# Exploring nanobody substitutions against a bacterial SH3 domain-containing protein

The target is an SH3 domain-containing protein from Alphaproteobacteria.

Target sequence: MTGRSIAETARVTAAWTASYTPALRVARGERLSAGGTDPDNPGWRWCVNAEGLGGWLPEGLVVEGRASMAFDSVELTVRAGDLVTLLETHAGWWLCRHADGCVGWVPDANLARTG

Starting nanobody, numbered sequentially: QVQLQESGGGLVQAGGSLRLSCAVSGSISRIFALGWYRQAPGKQREFVASIFSGGNTIYRDSVKGRFTISRDNAKNTVYLQMNSLKPEDTAVYYCNAMVLLGSGSRGIEQYWGQGTQVTVSS

Structure prediction before any mutation:
Amino acid sequence: MTGRSIAETARVTAAWTASYTPALRVARGERLSAGGTDPDNPGWRWCVNAEGLGGWLPEGLVVEGRASMAFDSVELTVRAGDLVTLLETHAGWWLCRHADGCVGWVPDANLARTG
Amino acid sequence: QVQLQESGGGLVQAGGSLRLSCAVSGSISRIFALGWYRQAPGKQREFVASIFSGGNTIYRDSVKGRFTISRDNAKNTVYLQMNSLKPEDTAVYYCNAMVLLGSGSRGIEQYWGQGTQVTVSS
């Protein structure tokens, strides 16, 4: 069945600039090495692909050296006052769609629900 | 700021060994990872090995089992022990530091040394 029952929206309360580029994007089953963590953002692990490109992935996504699911670590750059659609959440961050169609992660702290 | 100074490069015959060192100084408290990259003439810089602040290490597949990265925290130095060297390992080797920006950001700033030449002759 559809997973779009009610589109939840939020307003950006403080600007966020994507904290790193390029973003790591992984396919299910892709070989990855698990690196370190950031104590300021628990629940995320820096992971590195075969080419040496790294990105923040959900803790536990890498199982026995492989991605257990597809994941795109891209972050969204947004300004205060922007309206976004909330897609999914992990460990203090939301995957959001901006009005311009771009999709990426934004910290929960930079968002307020509009409803 | 982080400063990186590589040493230990040189000319070695295939099958030989070298140990590279990288002295790390400056604002080192937020170093997230230390590592080695390499670049051969006409090729893109490529990842070799990293050691993270938590102690775990990662390696490029072509060097696993031959190269070992390690860190001496008392000396603020990272090492790359390179054994069973092959002509394909010939490159300039660069020390790299990844530093977390902090304050809620998960941004990473990278610092690079000037490089040290490794030449492996057949």

All structures and binding effects described here are computed predictions, not measurements.

## 1. F32L and N56D

This candidate is predicted to be strongly deleterious. In the binder's CDR1, Phe32 lies against target Gly36, Thr37, Trp46 and Trp56, while the smaller leucine reaches only Gly36 and Trp46. In CDR2, Asn56 hydrogen-bonds to the target backbone at Ala34 and Gly35, but aspartate, lacking the amide donor, merely grazes Ala34. Either loss could matter. The starting design remains the template for further substitutions.

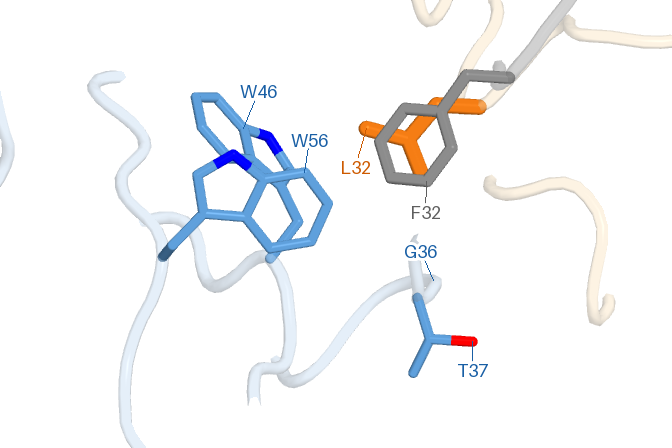
F32L beside target Gly36, Thr37, Trp46 and Trp56, with the old side chain gray, the new one orange and target residues blue. Only one of the repeated predictions is pictured each time, with dashes for its possible hydrogen bonds; only those that persist from model to model count as bonds in the text.

## 2. N56G, S103G, R106K and G107N

A strongly deleterious effect is predicted, and the template stays. Arg106, in CDR3, rests against target Trp44, Trp56 and Trp93 and forms a salt bridge with Glu75. Lysine keeps the tryptophan contacts but loses the bridge, perhaps because it is shorter. Binder Gly56 gives up the backbone hydrogen bonds, and Gly103 remains peripheral. New packing between Asn107 and target Ser19 apparently cannot compensate.

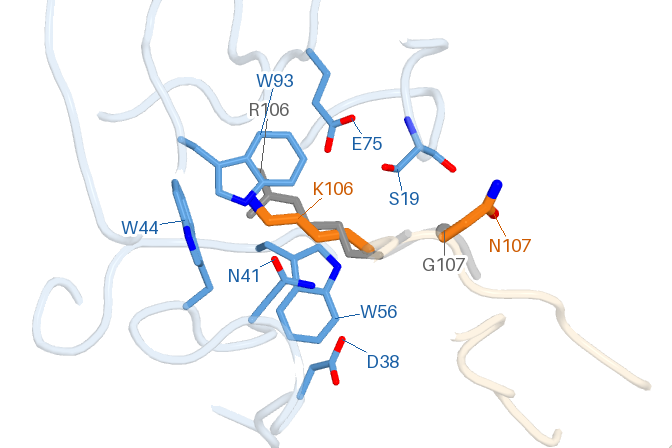
R106K and G107N near target Ser19, Trp44, Trp56, Glu75 and Trp93.

## 3. N56E, L101P, S105T and I108L

Together, these substitutions are predicted to be beneficial, and all enter the template. Binder Glu56 trades the backbone hydrogen bonds for a salt bridge with target Arg45. In CDR3, Thr105 hydrogen-bonds to target Ser19, which serine only brushed, and the Arg106 backbone now bonds there too. These polar contacts plausibly explain the gain.

Pro101, like the leucine before it, makes no lasting contact. Leu108 still meets target Trp46, although binder Met98 loses that contact and framework Phe47 leaves target Gly52.

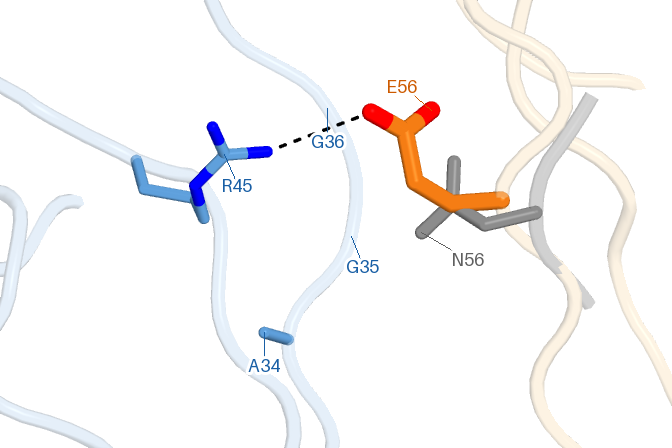
N56E with target Ala34, Gly35, Gly36 and Arg45.

## 4. L108V and Q110H

The pair is predicted to be beneficial and is carried forward. Binder Val108 touches target Trp46 as leucine did, while neither residue at CDR3 position 110 engages the target steadily. Elsewhere, binder Phe47 and Met98 recover their contacts and Arg106 gains a hydrogen bond to target Asn41, though Leu100 leaves target Trp56. The compact valine may let its neighbours settle closer, but the histidine could also contribute.

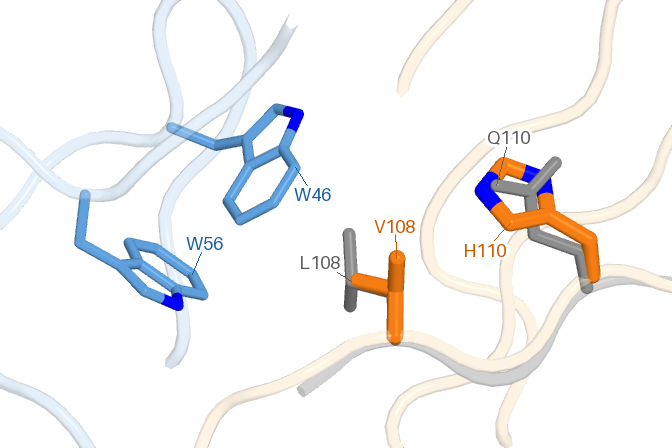
L108V and Q110H, shown with target Trp46 and Trp56.

## 5. S53T and V108L

This candidate is predicted to be deleterious, so the template keeps valine. CDR2 position 53 has no stable contact as serine or threonine. Leu108 still rests on target Trp46, but the binder contacts just gained disappear: Phe47 with Gly52, Met98 with Trp46, and Arg106 with Asn41. This suggests that position 108 acts through its surroundings.

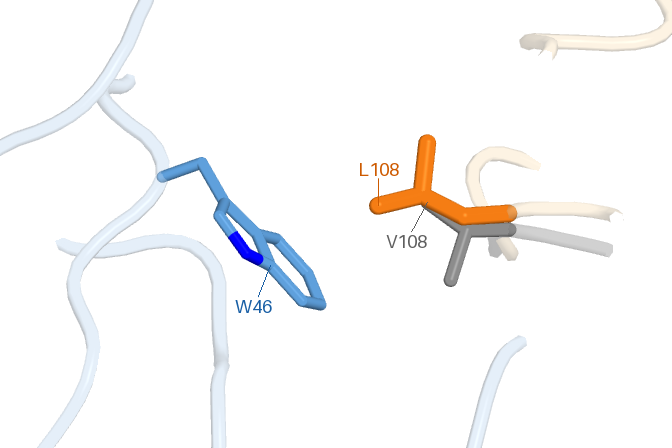
V108L beside target Trp46.

## 6. F52Y, G104N, R106Y and G107R

The prediction for this set is strongly deleterious, and it is discarded. In CDR2, Tyr52 covers target Gly35, Gly36 and Trp46 just as phenylalanine does. Binder Tyr106 stays among the target tryptophans and hydrogen-bonds to Trp44, but loses the Glu75 salt bridge and the bonds to Ser19 and Asn41. Binder Asn104 and Arg107 only skim the surface. The missing charge at 106 is a likely cause.

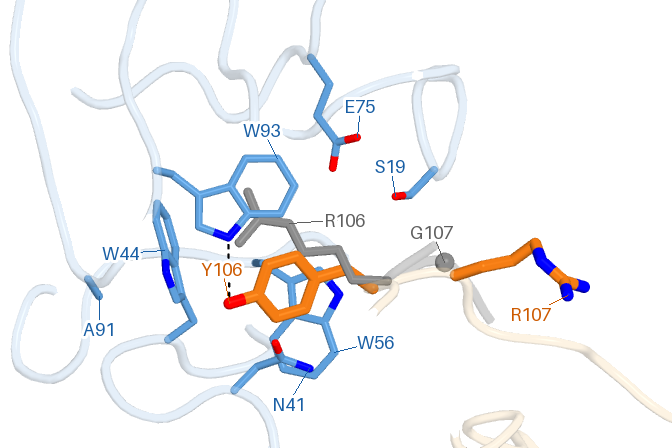
R106Y and G107R near target Ser19, Asn41, Trp44, Trp56, Glu75 and Trp93.

## 7. I28T and V108L

These substitutions are predicted to be deleterious, leaving the template unchanged. CDR1 position 28 has no consistent target contact before or after. With leucine at 108, binder Phe47, Met98 and Arg106 lose the same contacts as in candidate 5. Seeing this alongside a different second substitution strengthens the inference that valine fits better against target Trp46.

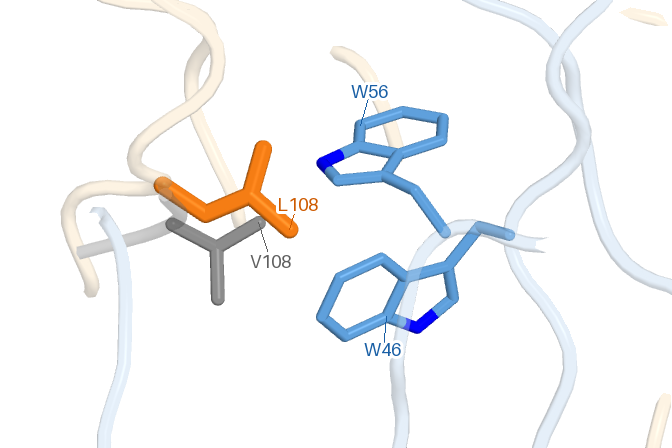
V108L with target Trp46 and Trp56.

## 8. E56N and H110Q

Restoring these starting residues is predicted to be deleterious, so Glu56 and His110 stay. Binder Asn56 regains its hydrogen bonds to the target backbone at Ala34 and Gly35 but forfeits the Arg45 salt bridge. Position 110 remains out of steady contact. The bridge therefore seems the more valuable interaction, although an indirect role for histidine cannot be excluded.

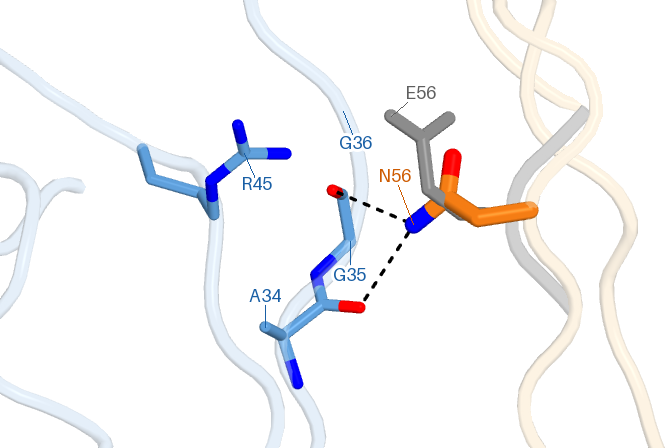
E56N with target Ala34, Gly35, Gly36 and Arg45.

## 9. T105G and R106L

This pair is predicted to be strongly deleterious and is dropped. Binder Gly105 has no hydroxyl to bond with target Ser19. Leu106 retains the tryptophan packing but cannot pair with target Glu75 or offer Asn41 a side-chain hydrogen bond. Binder Leu100 and Val108 now touch target Trp56, and the Gly107 backbone bonds to Ser19, yet these gains seem a poor substitute for the polar side chains.

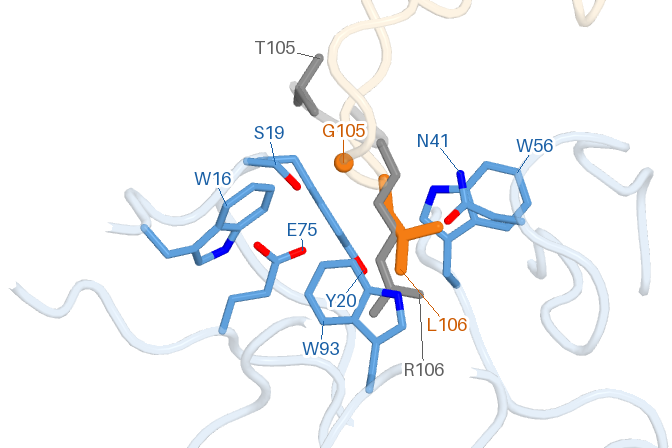
R106L and T105G near target Ser19, Asn41, Trp56, Glu75 and Trp93.

## 10. L100I, T105A, R106K and V108W

These CDR3 substitutions are predicted to be strongly deleterious, and none is kept. The candidate has no reliable modelled pose, so its contacts cannot explain the result. In the template, Leu100 touches target Asp38, Thr105 bonds to Ser19, Arg106 pairs with Glu75 and Val108 meets Trp46. Losing the hydroxyl and crowding position 108 with tryptophan are possible causes.

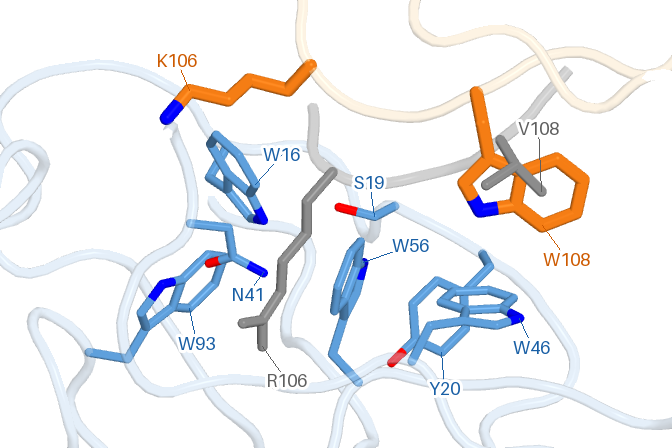
R106K and V108W laid onto the template's pose, near target Ser19, Asn41, Trp46, Trp56 and Trp93.

## 11. F32L and E56D

A strongly deleterious result is predicted, and the template stands. Binder Leu32 again fails to reach target Thr37 and Trp56. Binder Asp56 keeps the negative charge but loses the Arg45 salt bridge, suggesting that glutamate's extra methylene provides necessary reach. Arg106 also loses its hydrogen bond to target Asn41.

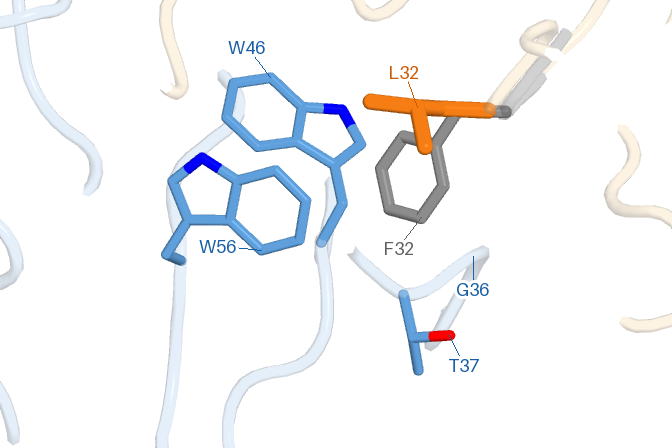
F32L near target Gly36, Thr37, Trp46 and Trp56, with the old binder laid onto the new pose.

## 12. F52Y and R106Q

The combination is predicted to be strongly deleterious and is set aside. Binder Tyr52 preserves the ring's packing and adds a hydrogen bond to target Trp46. The shorter, uncharged Gln106 loses target Glu75 and Trp44, along with the hydrogen bonds to Ser19 and Asn41. That points toward the arginine replacement, though tyrosine's own effect is unresolved.

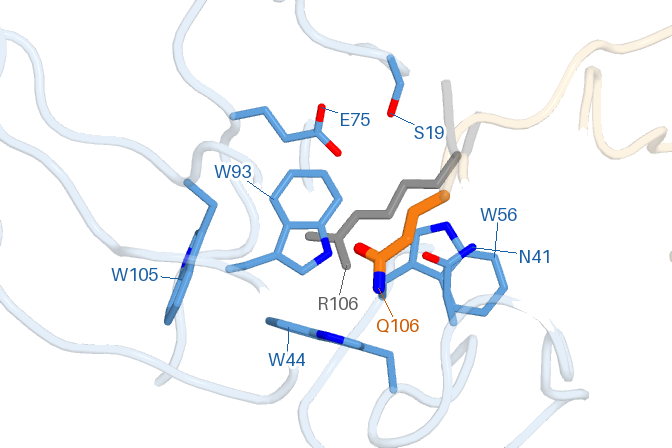
R106Q near target Ser19, Asn41, Trp44, Trp56, Glu75 and Trp93.

## 13. F52W and G107L

This candidate is predicted to be strongly deleterious, and the template is retained. No trustworthy pose emerges, so any explanation is tentative. Tryptophan may be too large where binder Phe52 lies over target Gly35, Gly36 and Trp46. Alternatively, Gly107, which only brushes target Ser19 and Tyr20, may allow a CDR3 conformation that leucine resists.

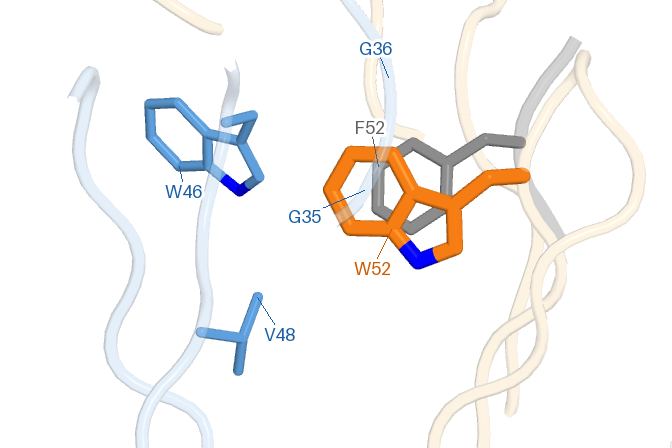
F52W with target Gly35, Gly36, Trp46 and Val48.

## 14. F32I, F52N, L100T and T105V

The predicted effect is strongly deleterious, so none of these carries forward. The binder shifts on the target. Ile32 gains a backbone hydrogen bond to target Gly36 but leaves Thr37, while Asn52 bonds to the Ala34 backbone but leaves Gly36 and Trp46. Thr100 bonds to target Asp38, Val105 loses Ser19, and binder Glu56 parts from Arg45. The new hydrogen bonds apparently cannot replace the aromatic packing and salt bridge.

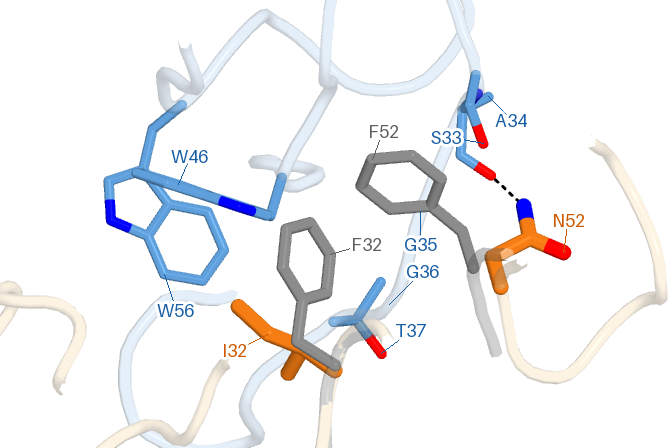
F32I and F52N near target Ala34, Gly36, Thr37, Trp46 and Trp56, with the old binder laid onto the new pose.

## 15. F32L, E56I, G104I and T105R

Taken together, these are predicted to be strongly deleterious, and the template remains. Binder Leu32 holds target Trp56 this time but still misses Thr37. Binder Ile56 has no charge to offer target Arg45, and Ile104 stays marginal. Arg105 exchanges the bond to target Ser19 for a backbone bond to Asn41, while Arg106 loses its own bond there. The penalty may be spread across these losses.

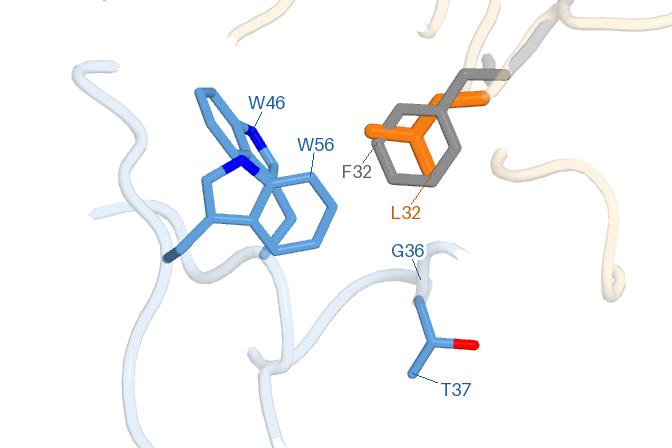
F32L beside target Gly36, Thr37, Trp46 and Trp56.

## 16. F32I, E56I, G107V and V108H

This set is predicted to be strongly deleterious and is not adopted. Without a dependable pose, only the old contacts offer clues. The binder gives up the Phe32 ring, the charge that pairs with target Arg45, the flexibility of Gly107 and the small hydrophobic side chain against target Trp46. Any of these could contribute.

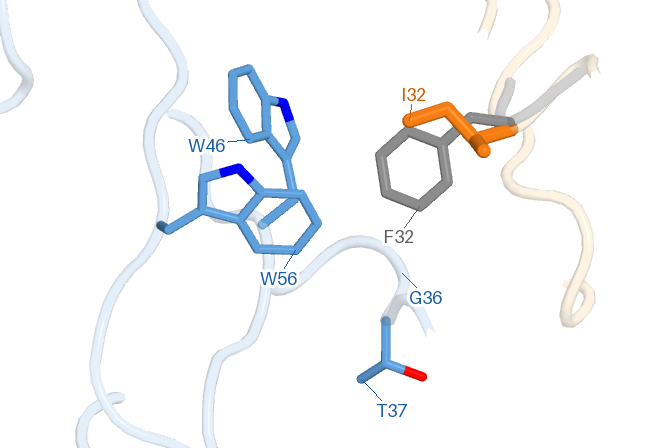
F32I laid onto the template's pose, near target Gly36, Thr37, Trp46 and Trp56.

## What this target wants from a binder

Candidate 4 is the best design overall. It carries N56E, L101P, S105T, I108V and Q110H, has a confidently modelled interface, and is predicted to bind better than the starting nanobody.

Final sequence: QVQLQESGGGLVQAGGSLRLSCAVSGSISRIFALGWYRQAPGKQREFVASIFSGGETIYRDSVKGRFTISRDNAKNTVYLQMNSLKPEDTAVYYCNAMVLPGSGTRGVEHYWGQGTQVTVSS

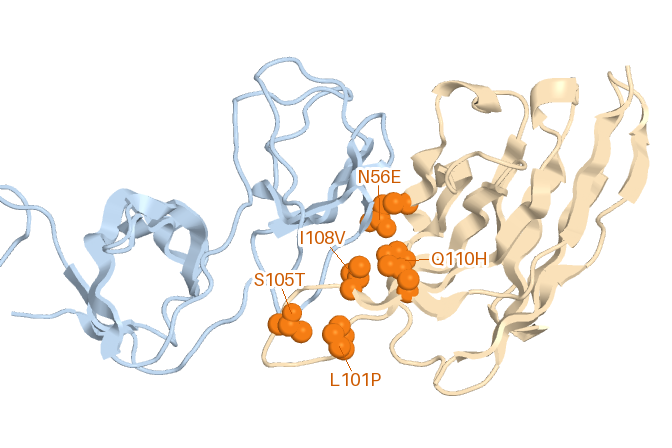
The final complex, with the target pale blue, the binder pale orange and side chains that differ from the start as orange spheres.

The predictions favor aromatic packing supported by well-placed charges. Binder Phe32 and Phe52 cover the target surface around Gly36 and Trp46, where glycines leave room for flat rings. Met98 and a compact Val108 also meet Trp46. Binder Arg106 lies against target Trp44, Trp56 and Trp93 while reaching Glu75, Glu56 reaches target Arg45, and Thr105 offers a hydroxyl to target Ser19. Binder Phe47, Ile58, Leu100 and the salt bridge from Asp61 to target Arg31 complete the interface.

The predictions disfavor candidates that replace Arg106, even with lysine, swap Phe32 for an aliphatic residue, shorten or neutralize Glu56, enlarge Val108 or replace Gly107. Because every candidate combines substitutions, these preferences are inferences from recurring patterns. They suggest that this target needs side chains with the right reach and shape as well as the right charge.